The target is a bacterial D-ribose pyranase.

Target sequence: MLKTIPPIIGGELLAILDEMGHGDDLVLADRNFPAVSTAALTVSGKCVRLAGVGTLEAATAILQLLPLDTFVAAPIRRMASAEGLDIVLDVHADMQRAADDAEGHAVTIEPVERFAFYEAASEAYAVVQTMEDRPYGCFILKKGVIF

Starting binder sequence: SEQERQELLALIERIRREDPERLGEFEAKAADAAANGTPAERRRAEALFQIAKDGSNPSSGILIGRLEEEARQQ

Predicted structure:
Amino acid sequence: MLKTIPPIIGGELLAILDEMGHGDDLVLADRNFPAVSTAALTVSGKCVRLAGVGTLEAATAILQLLPLDTFVAAPIRRMASAEGLDIVLDVHADMQRAADDAEGHAVTIEPVERFAFYEAASEAYAVVQTMEDRPYGCFILKKGVIF
Amino acid sequence: SEQERQELLALIERIRREDPERLGEFEAKAADAAANGTPAERRRAEALFQIAKDGSNPSSGILIGRLEEEARQQ
Repeated sequence: MLKTIPPIIGGELLAILDEMGHGDDLVLADRNFPAVSTAALTVSGKCVRLAGVGTLEAATAILQLLPLDTFVAAPIRRMASAEGLDIVLDVHADMQRAADDAEGHAVTIEPVERFAFYEAASEAYAVVQTMEDRPYGCFILKKGVIF
Repeated sequence: SEQERQELLALIERIRREDPERLGEFEAKAADAAANGTPAERRRAEALFQIAKDGSNPSSGILIGRLEEEARQQ
């Protein structure tokens, strides 16, 4: 246990967040996402599972430490519902709130078609899986720089 | 309303048609990698096909079930 660090961020996740460079992607996925299989294709090969938390709590904790990239239009990508790219679900709104609060300004979140999301996630640095029960609660967070 | 019901049924039909088409694209990429790629490219394409299959089946099933129930209530 460390002062200042959110308790749900264990040593492995802390190391991942630190090891990521500018422009590296982190997948934050719901409980039904094929996280271990996807992580095997990622740069680190690492999957971290966060017990007892959903999207909002996990995103809030991670984004206290992980700066979002300011050199791209959309530092966060979200998995679109099969209903359509423009459908914003409550789980997507939770990520929007966590991101805006952490950055202190409106953060652009881009929808990604569901099957394209699986391909994009496989190119990330690592995968974090939450216990989020709501479907389509999957995101790709692009690390920025600290000024 | 009958319009809302028909819109829900059309959405269900679209998902049922499009998911197999998208999975087929991943399968075709795996077949191409097996014929024309390195062993590493083949393993990656095959793994992506399985990932897409494992991820899409539960999310579509849950959504379709909800849409069918909503359509019955229209």

All structures and outcomes here are computed, and none has been checked by experiment.

The first trial makes the binder substitutions L11R, F26Y, L48V and I51Y. On the target, Leu11 rests against Glu83, Phe26 against Phe115, Leu48 against Leu41, and Ile51 among Ser37, Thr38, Leu41 and Tyr118. With these in the binder, predicted affinity falls steeply. No reliable pose emerges, so the cause cannot be located, and the starting design remains the parent sequence.

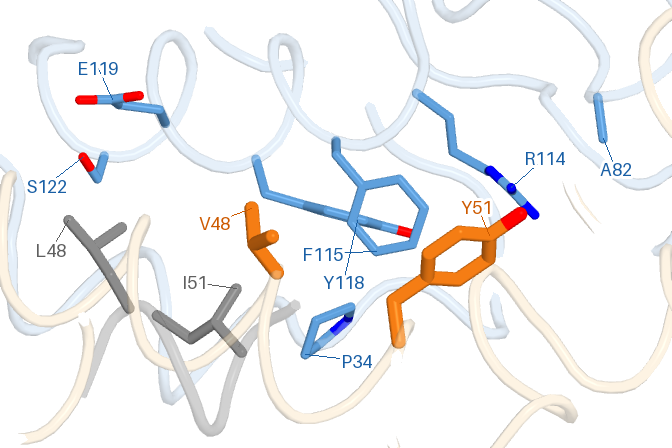
I51Y and L48V, overlaid on the earlier pose near target Pro34, Phe115 and Tyr118, with old side chains gray, new ones orange and target residues blue. Only one of the repeated predictions is pictured each time, with dashes for its possible hydrogen bonds; a bond that most other predictions lack is treated as absent in the text.

The second trial combines E4R, A45E and A47I. Of the old residues, only Ala47 steadily touches the target, at Leu41. Predicted affinity goes up, and this variant becomes the parent sequence. Ile47 keeps that contact, probably covering more of the leucine's nonpolar surface. The binder's Arg44 also trades backbone hydrogen bonds for a salt bridge to target Glu123.

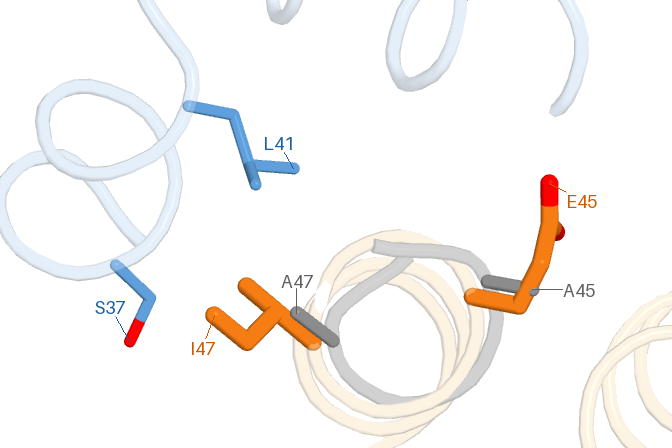
A47I and A45E with target Ser37 and Leu41.

Next come D32E, P58E and S59E. Asp32 has no steady partner, Pro58 lies against target Asn32, and Ser59 meets target Arg114 and Tyr136, hydrogen bonding to the latter through its backbone. The variant is predicted to outperform the parent sequence and replaces it. Glu58 and Glu59 both form salt bridges with Arg114, and Glu59 also hydrogen bonds to Tyr136 and the backbone of target Ala82. Carboxylates plausibly suit this site by offering both opposite charge and hydrogen bond acceptors.

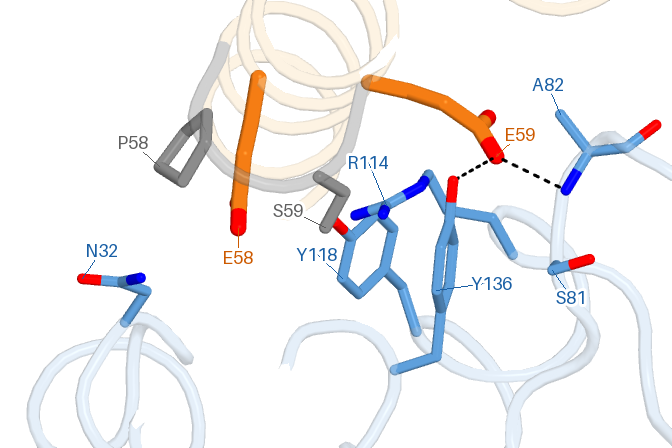
S59E and P58E near target Ala82, Arg114 and Tyr136.

The fourth trial brings R14H, D19F and I51W. On the target, Arg14 hydrogen bonds to the Ala82 backbone, Asp19 touches Phe115, and Ile51 fits among Pro34, Ser37 and Tyr118. Once they are introduced, expected affinity drops sharply. The binder cannot be placed with confidence; tryptophan may be too large for the space isoleucine fills.

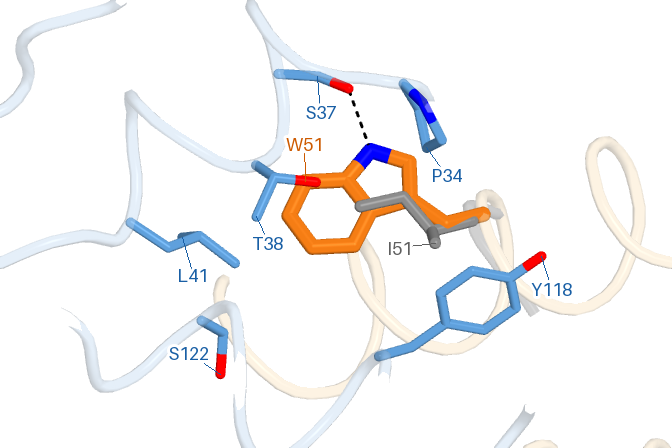
I51W among target Pro34, Ser37 and Tyr118.

L11Q, I47V and I51F follow, changing the residues that meet target Glu83, Ser37 with Leu41, and the Pro34 to Tyr118 patch, respectively. The prediction registers a large decline, again without a dependable pose. Tyrosine, tryptophan and phenylalanine at binder position 51 all share this result, suggesting that a ring fits poorly, though none is tested alone.

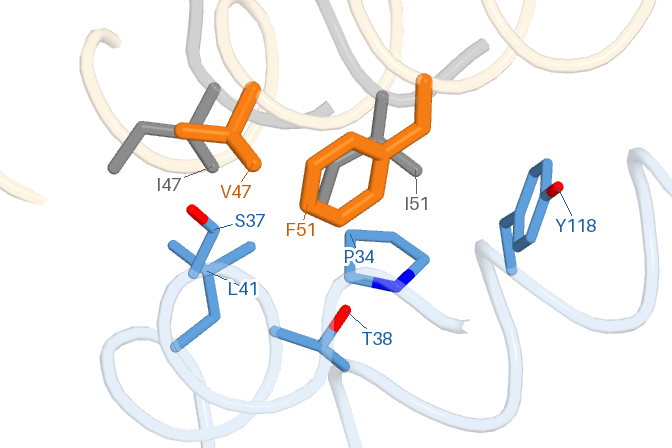
I51F and I47V near target Ser37, Leu41 and Tyr118.

The sixth trial makes L11F, R14K and E58I. On the target side, Leu11 contacts Glu83, Arg14 binds the Ala82 backbone, and Glu58 pairs with Arg114. This binder is modelled as far weaker than the parent sequence. Phe11 still meets Glu83, but Lys14 only grazes Ala82 and Ile58 settles against target Asn32. Lysine keeps the charge yet lacks arginine's broad hydrogen bonding head, which may account for part of the loss.

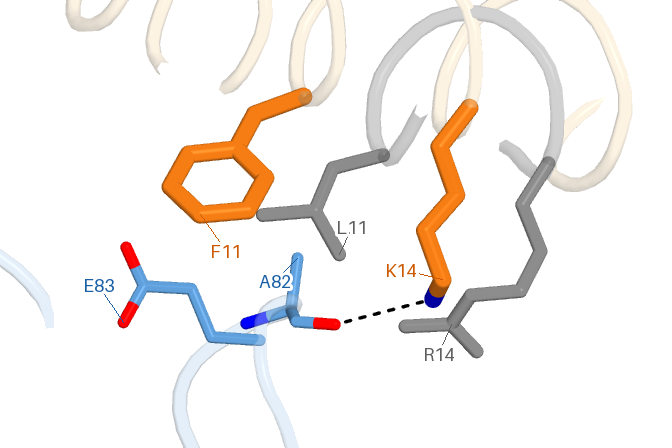
L11F and R14K beside target Ala82 and Glu83.

I47A, E58P and E59S restore starting residues, removing the isoleucine against target Ser37 and Leu41 and both glutamates at target Arg114. With them, predicted affinity falls. Ala47 reaches only Leu41, Pro58 returns to target Asn32, and Ser59 holds only Tyr136. The binder's Asp19 resumes a salt bridge with Arg114, apparently without making up the difference.

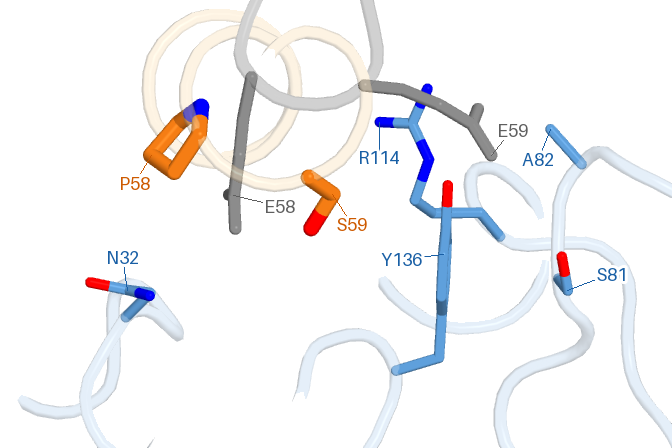
E59S and E58P near target Asn32, Arg114 and Tyr136.

The eighth trial applies L11V, F26E and G55Q. Leu11 touches target Glu83, Phe26 lies across target Phe115 and Glu119, and Gly55 skims target Arg114 and Tyr118. Computed affinity is down by a wide margin. Val11 contacts Ala82 and Glu83, and Gln55 hydrogen bonds to Tyr118, but Glu26 gives up the aromatic contact and sits near the like charge of Glu119. Lost packing and repulsion are both plausible costs.

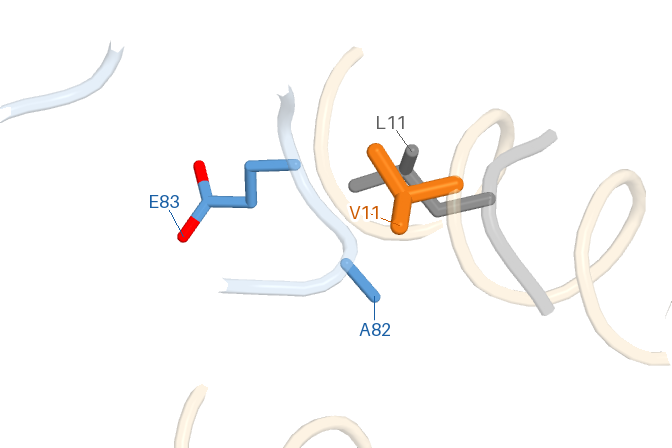
L11V beside target Ala82 and Glu83.

In R14L, K29E and R44K, the old residues are all basic. On the target, Arg14 binds the Ala82 backbone, Lys29 pairs with Glu119, and Arg44 lies on Leu41 while hydrogen bonding to Ser122. The variant is predicted to fall far short of the parent sequence. The pose shifts, Leu14 and Lys44 retain only glancing contact, and Glu29 has no steady partner. Losing these polar anchors across both helices probably loosens the fit.

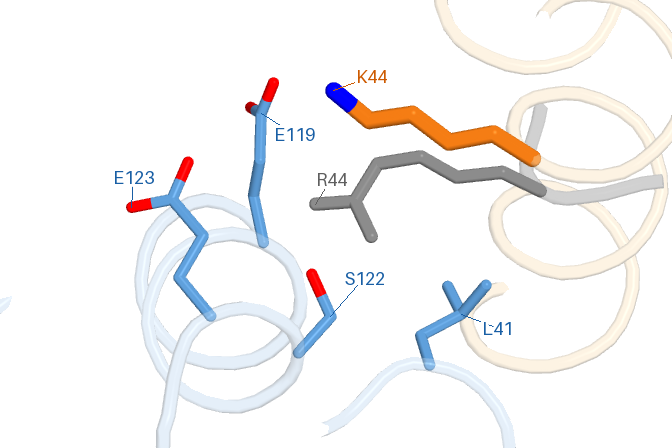
R44K near target Leu41, Ser122 and Glu123.

The tenth trial introduces R14I, I15W and E59W. Arg14 hydrogen bonds to target Ala82, Ile15 brushes it, and Glu59 links it with target Arg114 and Tyr136. When these enter the binder, predicted affinity falls heavily. Ile14 disengages and Trp15 scarcely reaches Arg114. Trp59 lies against Arg114, Pro135 and Tyr136, but added bulk seems a poor exchange for the glutamate's salt bridge and hydrogen bonds.

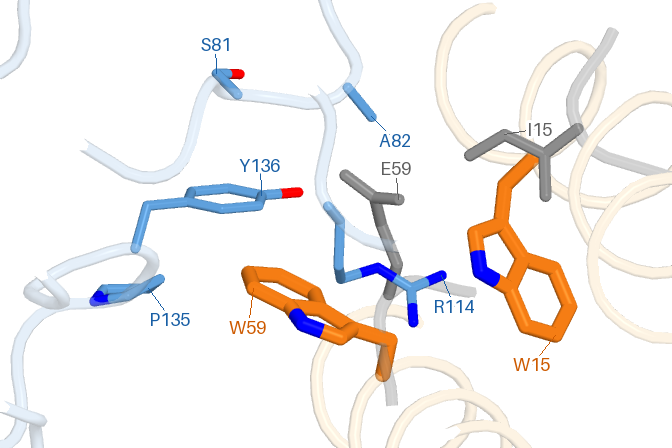
E59W and I15W near target Arg114, Pro135 and Tyr136.

D19Q, G24A, I47A and E59D come next. Asp19 touches target Phe115, Gly24 has no steady contact, Ile47 meets target Ser37 and Leu41, and Glu59 bridges target Ala82, Arg114 and Tyr136. Predicted affinity is essentially level, and the parent sequence stays. Gln19 keeps Phe115, Ala47 keeps Leu41, and Asp59 preserves the salt bridge and the Tyr136 hydrogen bond, though not the bond to Ala82. Since I47A also appears in the weaker seventh variant, the acidic pair at 58 and 59 probably matters more than size at 47.

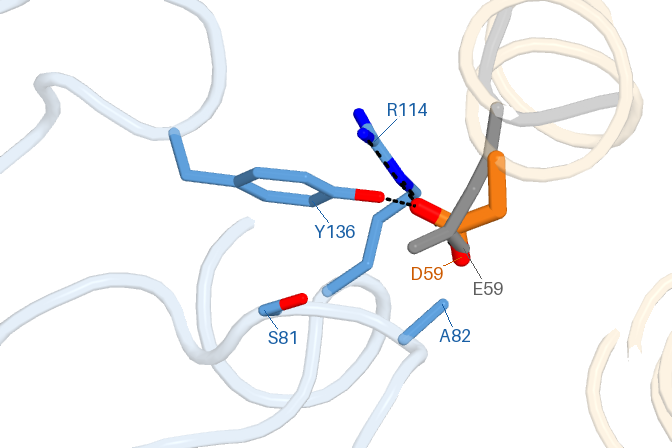
E59D near target Ala82, Arg114 and Tyr136.

The twelfth trial makes R4Y, K29R and E58A, replacing residues that form salt bridges with target Glu83, Glu119 and Arg114, respectively. In the model, this binder underperforms the parent sequence. Arg29 maintains its pairing, while Tyr4 and Ala58 lose steady contact. The missing charge pairs may contribute, though their shares cannot be separated.

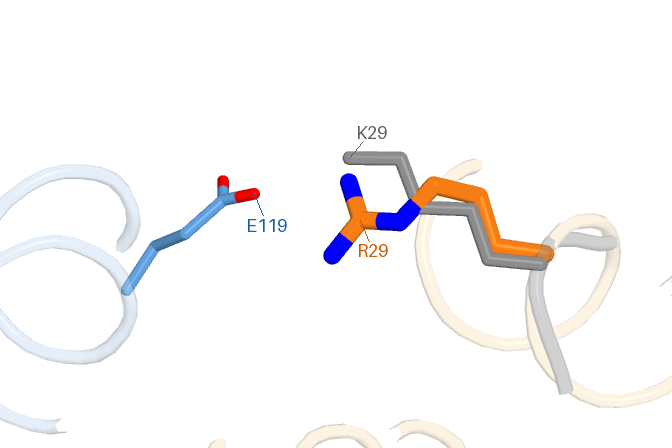
K29R beside target Glu119.

R43E, R44Y and I62V follow. On the target, Arg43 skims Ala40 and Leu41, Arg44 engages Leu41 and Ser122, and Ile62 touches Pro135. With these substitutions, expected affinity plunges. No trustworthy pose is found to explain why, although removing two arginines near target Glu123 may spoil the charge match.

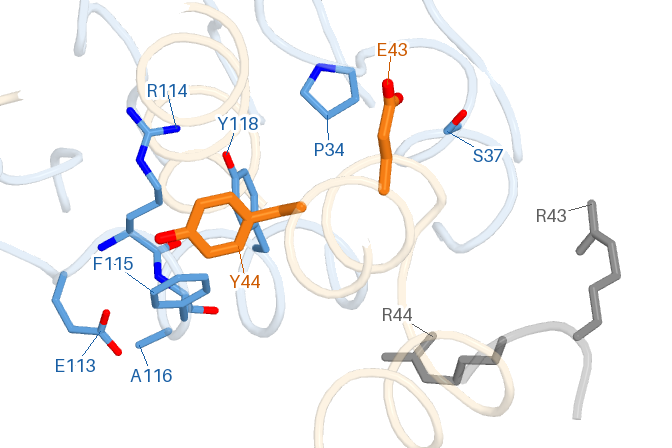
R44Y and R43E, overlaid on the earlier pose, with target Pro34, Ser37 and Tyr118.

The fourteenth trial combines D19H, P20D, Q50E and S56A. Asp19 and Ser56 both touch target Phe115, while Pro20 and Gln50 have no steady partners. Predicted affinity moves up, making this the parent sequence. His19 and Ala56 remain against Phe115, whose ring may prefer them to a carboxylate and a hydroxyl. The binder's Arg22 gains a salt bridge to target Glu119, and its Arg14 a hydrogen bond to the Glu83 backbone. The salt bridges of binder Arg4 and Glu58 disappear, so neither seems essential.

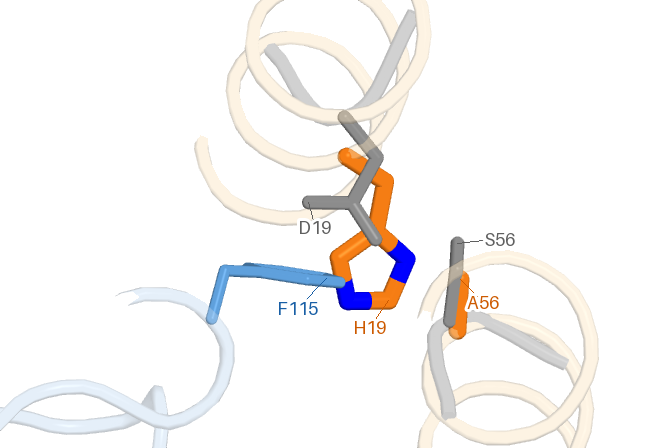
S56A and D19H beside target Phe115.

Next are I47Y, E58N, E59N and L63M. On the target, Ile47 meets Leu41, Glu58 lightly touches Asn32 and Arg114, Glu59 ties together Ala82, Arg114 and Tyr136, and Leu63 covers Ala82 and Glu83. The variant is predicted to trail the parent sequence by far. Tyr47 keeps Leu41, Asn58 rests on Asn32, and Met63 meets Ala82 and Tyr136. Asn59 hydrogen bonds to Arg114 and Tyr118 but cannot form a salt bridge. Given the earlier tolerance of aspartate, charge appears to count at 59.

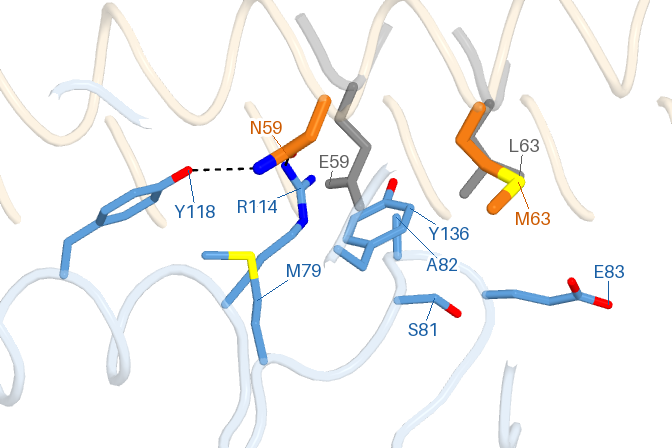
E59N and L63M near target Ala82, Arg114 and Tyr136.

The sixteenth trial makes R14Y, R44Y, A56F and I62K. On the target, Arg14 binds the Ala82 and Glu83 backbone, Arg44 engages Leu41, Ser122 and Glu123, Ala56 touches Phe115, and Ile62 grazes Pro135. With these in place, predicted affinity drops greatly. The binder docks differently, with Tyr44 hydrogen bonded to target Asp30 and the other new residues disengaged. Losing both arginine anchors, perhaps with crowding at 56, likely disfavors the original pose.

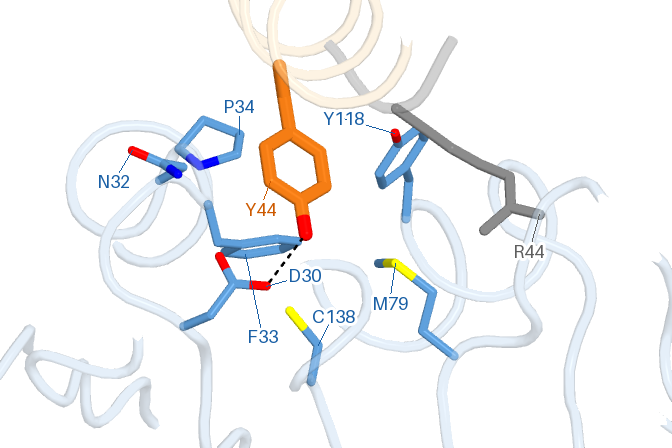
R44Y near target Asp30, Phe33 and Tyr118, with the old binder overlaid on the new pose.

L11F, I15A and F26Q alter residues lying against target Glu83, Ala82, and Phe115 with Glu119, respectively. The computed affinity is markedly down. Phe11 touches Ala82 and Glu83, but Ala15 and Gln26 lose contact, and binder Arg14 loses its backbone hydrogen bonds. Glutamine adds no repulsive charge, so this result and F26E together hint that the nonpolar ring itself matters.

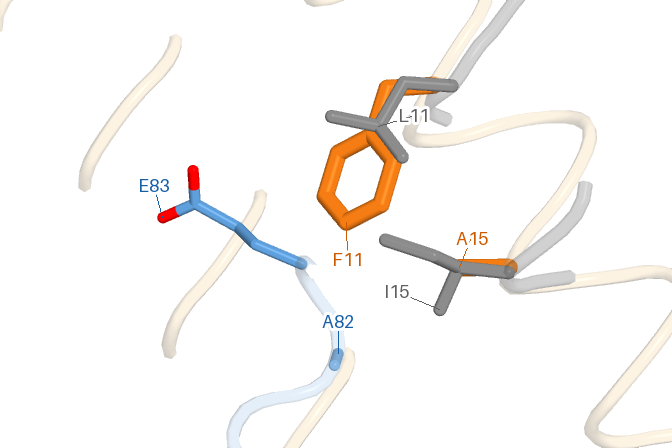
L11F and I15A beside target Ala82 and Glu83.

The eighteenth trial introduces L23P, I47R, E58Q and E59G. On the target, Leu23 brushes Phe115, Ile47 meets Leu41, Glu58 skims Asn32 and Arg114, and Glu59 holds Ala82, Arg114 and Tyr136. This binder is predicted to underperform the parent sequence. Pro23 contacts Phe115 and Arg47 reaches Ala40 and Leu41, but Gln58 disengages and Gly59 hardly meets Arg114. The missing carboxylate at 59 is a likely cause, and proline may also strain the first helix.

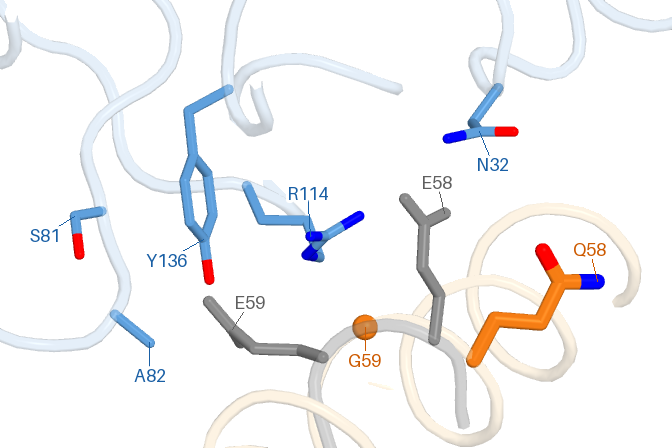
E59G and E58Q near target Ala82, Arg114 and Tyr136.

The best design comes from the fourteenth trial and carries forward the substitutions of the second and third. Its interface is modelled with confidence, and it is predicted to bind far better than the starting design.

Final binder sequence: SEQRRQELLALIERIRREHDERLGEFEAKAAEAAANGTPAERRREEILFEIAKDGANEESGILIGRLEEEARQQ

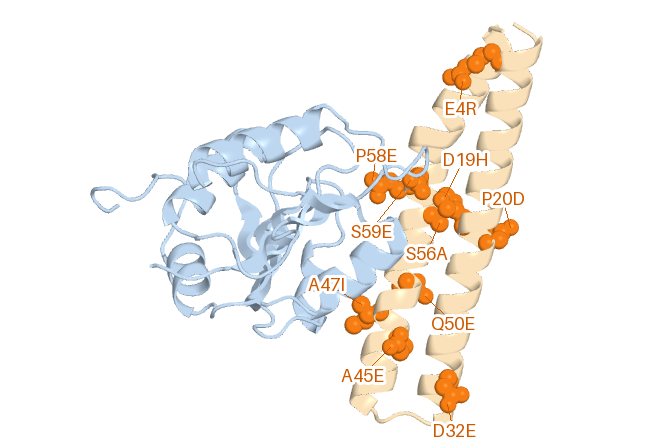
The final complex, with the target pale blue, the binder pale orange and side chains that differ from the start as orange spheres.

For this target, the predictions favor a carboxylate at binder position 59, facing target Arg114 and Tyr136. Around target Phe115 they favor Phe26, compact Ala56 and His19, flanked by basic residues at 22 and 29 that pair with target Glu113 and Glu119. They favor arginine at 14 for the target's Ala82 and Glu83 backbone, with Leu11, Ile15 and Leu63 packed nearby, and arginine at 44 for target Ser122 and Glu123. Aliphatic side chains suit binder positions 47 and 48 against target Leu41, and position 51 among target Pro34, Ser37 and Tyr118.

The predictions disfavor aromatic rings at binder position 51, neutral residues at 59, polar replacements for Phe26, acids facing target Glu119, and the loss of Arg14 or Arg44. Because every trial changes several residues together, these preferences remain inferences about individual positions.